# Shaping a minibinder for translation initiation factor IF-3

This site on bacterial translation initiation factor IF-3 poses a mixed chemical problem: a binder must cover greasy strand residues while accommodating the lysines and polar loops around them.

Target sequence: MANFQNPQQDKNRKNDKQNSDIVNEKIHFKEVLVIGPNGESLGKMNRFAALKKAEEYDLDLLCVAPNANPPVCKIINYGKYRFEAQKKAKEAKKNQKIIEIKEIQLTPQIGEHDIQTKVKAAIRFLQDGNKIKVGVRFRGRQLTHVEVGEDVLNKFIDYVKDYSVIEKAPSLDGKWLTCTLASKIKK

Starting binder, 66 residues: DPDDEADRAFIRRALALAGPDAPVDVDDFYDGDDLFAAIQDEETNELYLFRRRGRGDVVELIWPPQ

The predicted pose of the binder on its target:
Amino acid sequence: MANFQNPQQDKNRKNDKQNSDIVNEKIHFKEVLVIGPNGESLGKMNRFAALKKAEEYDLDLLCVAPNANPPVCKIINYGKYRFEAQKKAKEAKKNQKIIEIKEIQLTPQIGEHDIQTKVKAAIRFLQDGNKIKVGVRFRGRQLTHVEVGEDVLNKFIDYVKDYSVIEKAPSLDGKWLTCTLASKIKK
Amino acid sequence: DPDDEADRAFIRRALALAGPDAPVDVDDFYDGDDLFAAIQDEETNELYLFRRRGRGDVVELIWPPQ
Repeated sequence: MANFQNPQQDKNRKNDKQNSDIVNEKIHFKEVLVIGPNGESLGKMNRFAALKKAEEYDLDLLCVAPNANPPVCKIINYGKYRFEAQKKAKEAKKNQKIIEIKEIQLTPQIGEHDIQTKVKAAIRFLQDGNKIKVGVRFRGRQLTHVEVGEDVLNKFIDYVKDYSVIEKAPSLDGKWLTCTLASKIKK
Repeated sequence: DPDDEADRAFIRRALALAGPDAPVDVDDFYDGDDLFAAIQDEETNELYLFRRRGRGDVVELIWPPQ
């Protein structure tokens, strides 16, 4: 057995509960494609030869593409890899775009031109990955004819249906008939 | 985001070099500043591995050997 050094900190730190990495003895694939520490291909080999090769460099063997055929492994300093991966994940979360809820107000009496203007705005918001909260505001006697507002809201929803998914169904709360639409195009 | 666009550009160039018209499975990973792409042709089952060193624009074929 080759001399196995542990020059860095313990690989299994107490905060590594979500560690799904397939490293060293966790590698059970019969044959793997191995990338050397400098990024060169070392070719296909069985897992025992791959582990021995990593040991010759005094490094670890990490499966970087477990679903490939053959699976791809890299000879790497796993401690440094984990630190850099955690740092990149932290920076990506910090730079994540915030999904906003954009509000769109209608009235039961809205004309077709004005509803189309609001539809165009809604489509832009949805294409940007935002949610929209569209509401029909009733005033005074309009509350005796809620069905007029329902027709307007349903027409609006139909106009944007190719871009949206209903997240919260239309509901009347006080003087507002509202629903929430999430972006369908976000993927 | 310029970093995401650079990574996508690398993947597009790697796909063009691999050359399949058929669907592919793409898996990518970093080692330091280097970006690797594993491209699997789903019809032939051929595997292609490419590297971009740092933020350079050269796409290196790592596997298969040629």

All structures and outcomes here come from computer models, not measurements.

## The central strands

What happens when F29W, Y30D and Q40R enter the starting binder together?

Result: The variant ranks far worse. Originally, binder Phe29 rests on target Ile35 and Val64, Tyr30 meets target Lys88, and Gln40 hydrogen-bonds to the backbone of target Asn69. The variant cannot be placed reliably, so no single swap can be blamed.

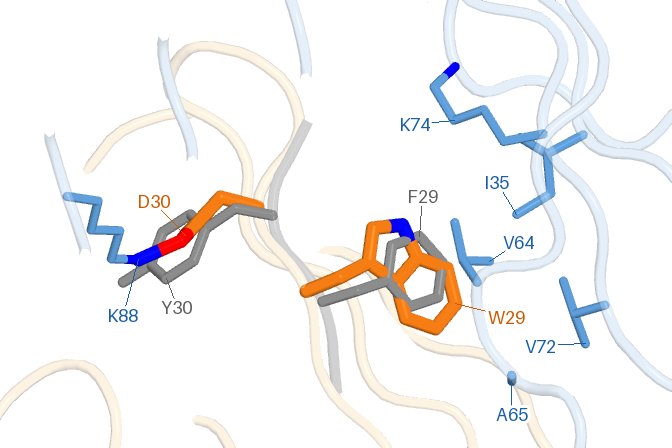
F29W and Y30D near target Ile35, Val64 and Lys88, with old side chains gray, new ones orange and target residues blue. In every panel, a dashed line is a polar contact in that particular model; the discussion ignores those that don't recur across predictions.

How do F29A, L47F and W63Y fare?

Result: This step is expected to hurt badly. It removes the binder's ring at 29, enlarges Leu47 beside target Ala68 and Pro70, and shrinks Trp63, which covers target Leu33, Gly43 and Lys44. No dependable pose emerges to show new contacts.

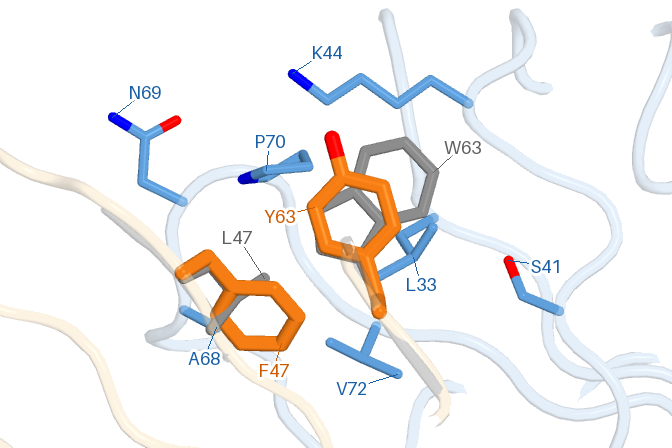
W63Y and L47F, overlaid on the earlier pose, near target Leu33, Lys44 and Pro70.

What does D31L do alone?

Result: It ranks worse. Binder Asp31 touches target Ile76 and forms a salt bridge with target Lys74. Leucine meets target Val64 and Lys74 in a shifted pose, but cannot pair with a charge. That loss probably outweighs a new hydrogen bond from binder Arg51 to the backbone of target Gly39.

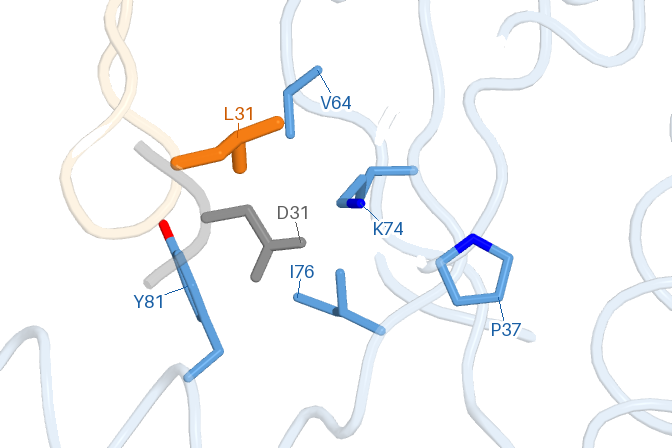
D31L beside target Val64, Lys74 and Ile76.

What follows from F36E with Q40H?

Result: The pair is predicted to be strongly deleterious, leaving the start as the running best. Binder Phe36 normally lies against target Ile35, Gly39 and Lys74. A carboxylate may suit that partly greasy patch poorly, and histidine may miss glutamine's backbone bond, but there is no trustworthy pose to check.

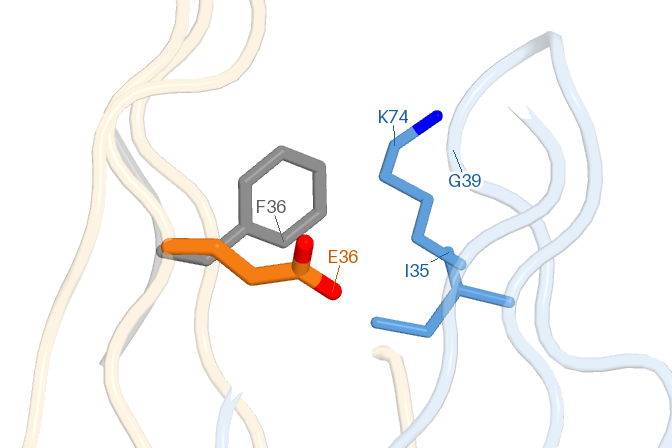
F36E, overlaid on the earlier pose, beside target Ile35, Gly39 and Lys74.

## Along the first strand and across the sheet

How does the binder respond to D25R and D27N?

Result: It ranks better, and this variant becomes the running best. Neither aspartate engages the target much, whereas Arg25 reaches target Asn67 and Asn27 sits against target Ala65. The pose shifts, giving binder Arg8 a salt bridge to target Asp128, though near the like-charged target Arg124, and bringing binder Leu15 onto target Ile185. The gain may come from local fit, reduced negative charge or these helix contacts.

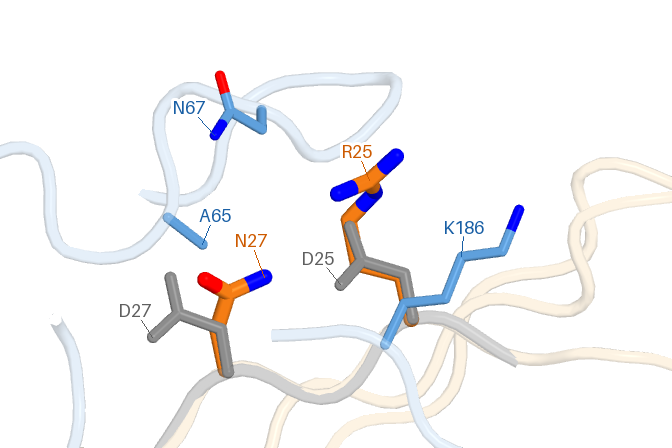
D25R and D27N near target Ala65, Asn67 and Lys186, with the old binder overlaid on the new pose.

What about exchanging rings with Y30H?

Result: The swap is expected to hurt greatly. Binder Tyr30 only grazes target Tyr81 and Lys88 in the running best, yet histidine leaves the binder without a reliable placement. Such light contacts do not explain so large an effect.

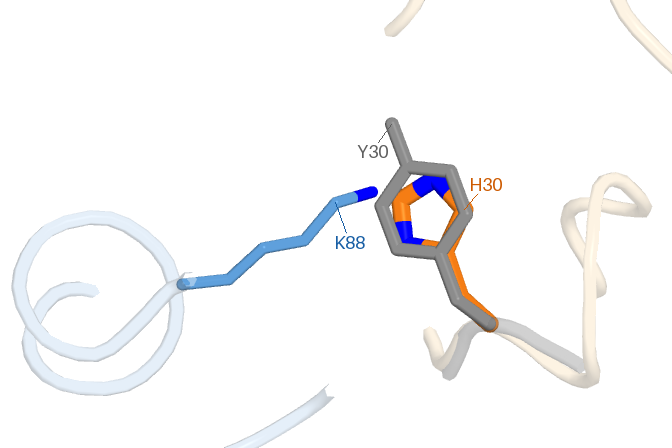
Y30H, overlaid on the earlier pose, beside target Lys88.

Where do A22T and L47F lead?

Result: The design ranks far worse. Binder Ala22 brushes target Lys184, while threonine finds no lasting partner. Binder Leu47 skims target residues including Pro70 and Val72, whereas phenylalanine meets target Ile35 and Lys74 in a different pose. The ring may not fit the earlier arrangement.

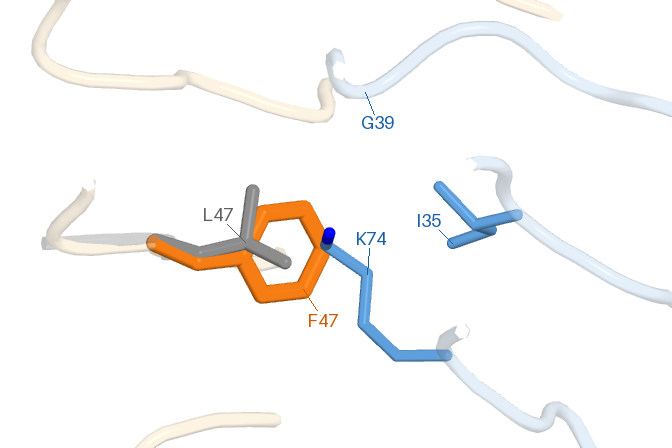
L47F near target Ile35, Gly39 and Lys74, with the old binder overlaid on the new pose.

What does W63Y do by itself?

Result: It is predicted to be beneficial and joins the running best. Tryptophan touches target Leu33 and Lys44, while tyrosine keeps only Leu33. Binder Arg55 also no longer sits close to target Lys88, which may ease repulsion. The earlier triple containing W63Y therefore probably suffered from its other swaps, although the background differs.

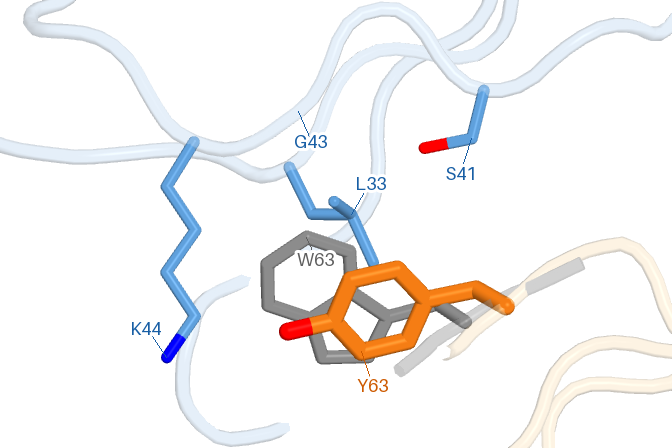
W63Y beside target Leu33 and Lys44.

How do R25Y and Y30Q compare with the running best?

Result: They rank worse. Binder Tyr25 loses arginine's contact with target Asn67, while Gln30 hydrogen-bonds to target Lys88, against which tyrosine had rested. Elsewhere, binder Asn27 gains a bond to the backbone of target Val64, but binder Val24 loses its backbone pairing with target Lys186. New hydrogen bonds need not repay what is lost.

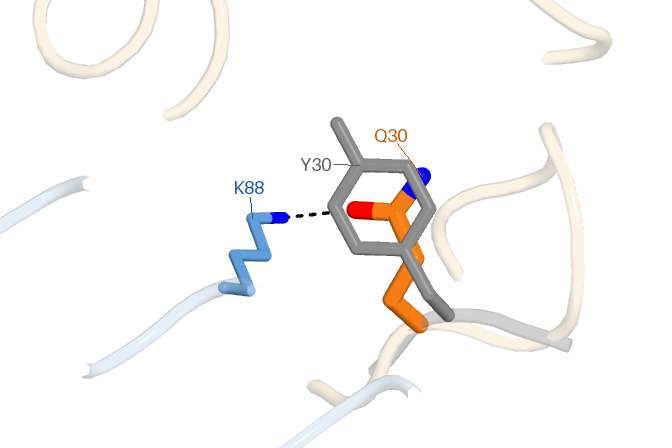
Y30Q beside target Lys88.

## The sheet face and the helix

What is the effect of L47M?

Result: This swap is predicted to be strongly deleterious. Methionine settles against target Pro70 and Val72, which leucine only skims. However, binder Phe29, Gln40 and Arg51 lose contacts with target Lys74, Ala68 and Gly39, respectively. Closer packing here may unsettle the surrounding sheet.

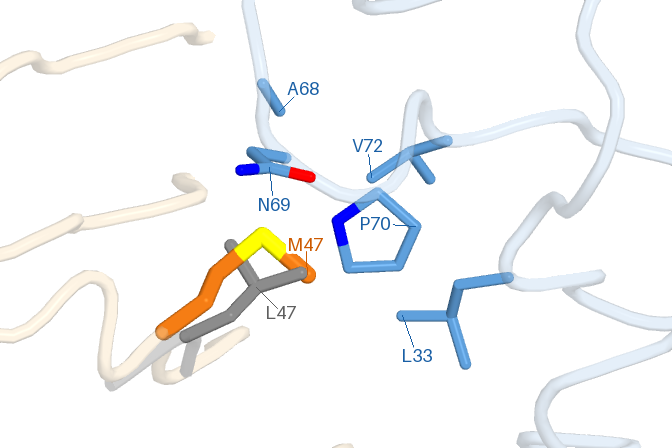
L47M near target Leu33, Pro70 and Val72.

What comes of the helix swaps R12Y and L15I?

Result: Together they are predicted to be neutral, and the running best stands. Binder Tyr12 keeps arginine's contact with target Gln127 and adds target Tyr163 and Ile185. Binder Ile15 keeps target Ile185 and adds Lys184. A lost backbone bond between binder Val26 and target Lys186 may offset the extra packing.

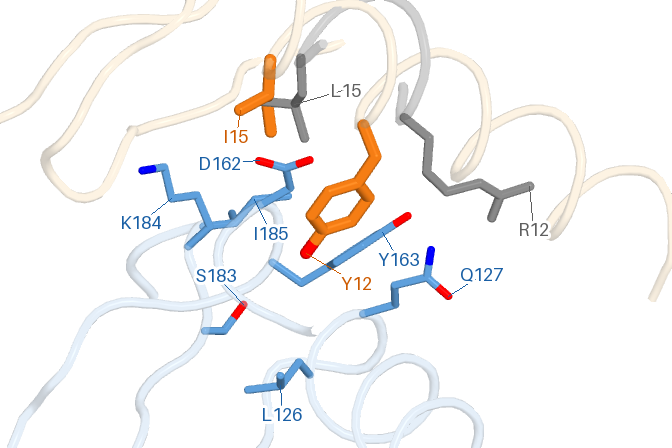
R12Y and L15I near target Gln127, Tyr163, Lys184 and Ile185.

How does a step combining F36A, Q40M and L47K turn out?

Result: It ranks far worse. The binder gives up the ring covering target Ile35 and the amide bonded to target Asn69, and gains a charge where leucine approached target Leu33 and Val72. Any of these could be costly, and the modelled pose is too uncertain to distinguish them.

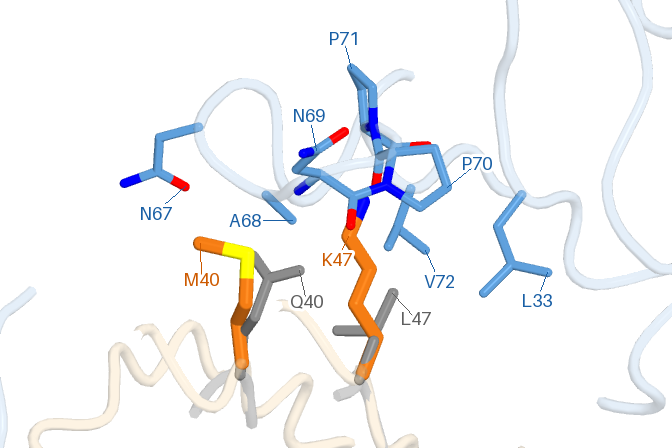
L47K and Q40M, overlaid on the earlier pose, near target Asn69, Pro70 and Val72.

What happens with R25F and A38K?

Result: The pair is expected to hurt severely. Binder Arg25, which touches target Asn67, becomes aromatic, while little Ala38, just within reach of target Ala65, becomes long and charged. No convincing pose results. Both steps with a ring at 25 rank worse, but neither isolates it.

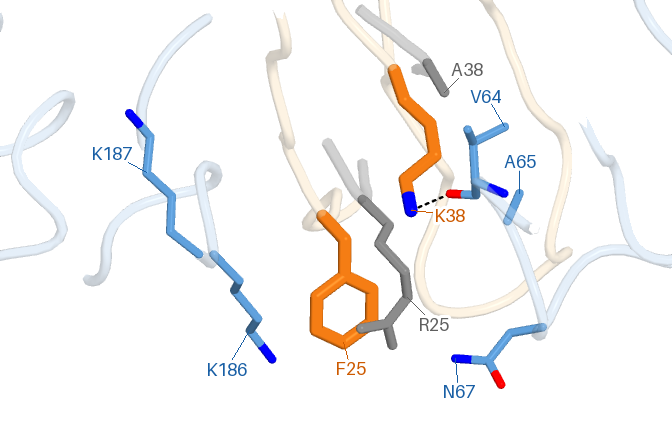
R25F and A38K near target Ala65, Asn67 and Lys186.

## The fourth strand and its neighbours

What do F29M, I62S and Y63S do together?

Result: They rank far worse. Binder Met29 retains phenylalanine's contacts with target Val64 and Lys74 and adds Tyr81. The serines make only glancing contacts, whereas binder Ile62 and Tyr63 covered target Ile35 and Leu33. Binder Gln40 also loses its bond to target Asn69. Reduced hydrophobic cover and that missing bond are plausible causes.

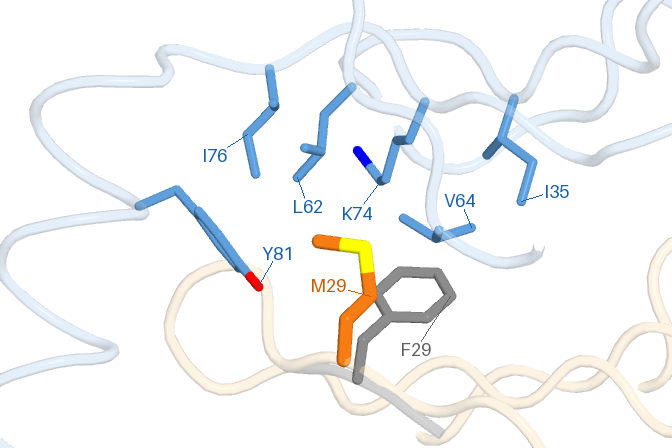
F29M among target Val64, Lys74 and Tyr81.

How do L15I, L49I and I62T fare?

Result: The combination is expected to help, and all three swaps are kept. Binder Ile15 stays on target Ile185. Binder Ile49 retains target Ile35 and Val72 but leaves Leu33, and Thr62 trades contact with target Ile35 for a light touch on target Gly39 and Ser41. The contacts do not explain the gain. Isoleucine's preference for strands might help at 49, but no swap is isolated.

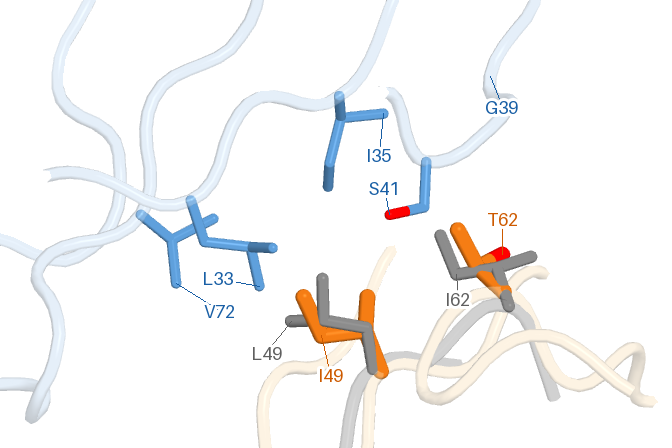
L49I and I62T near target Ile35, Ser41 and Val72.

## The whole interface

The best design carries L15I, D25R, D27N, L49I, I62T and W63Y. It ranks far better than the start, with a confidently predicted interface.

Final sequence: DPDDEADRAFIRRAIALAGPDAPVRVNDFYDGDDLFAAIQDEETNELYIFRRRGRGDVVELTYPPQ

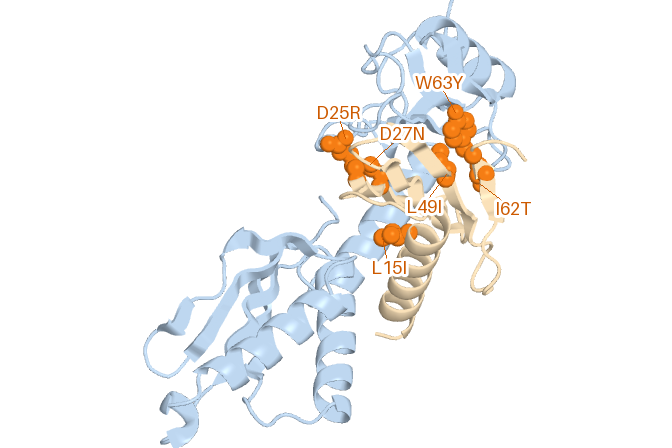
The final complex, with the target pale blue, the binder pale orange and changed side chains as orange spheres.

The predictions favor a hydrophobic centre: binder Phe29 on target Val64, Phe36 against target Gly39 and Lys74, Ile49 on target Ile35 and Val72, and Tyr63 on target Leu33. Around it, they favor an acid at binder position 31 for target Lys74, glutamine at 40 for the backbone of target Asn69, and Arg25 with Asn27 near target Ala65 and Asn67. Binder Val24 pairs backbones with target Lys184 and Lys186, while binder Arg8 and Glu42 form salt bridges with target Asp128 and Lys186, respectively.

Single swaps give the clearest guidance, favoring Tyr30, Asp31, Leu47 and Tyr63 in the binder. Combined swaps argue more tentatively against rings at 25 or 47, replacing the central phenylalanines or Gln40, and adding charge at 36, 38 or 47. Overall, the predictions favor preserving this network over adding local contacts at its expense.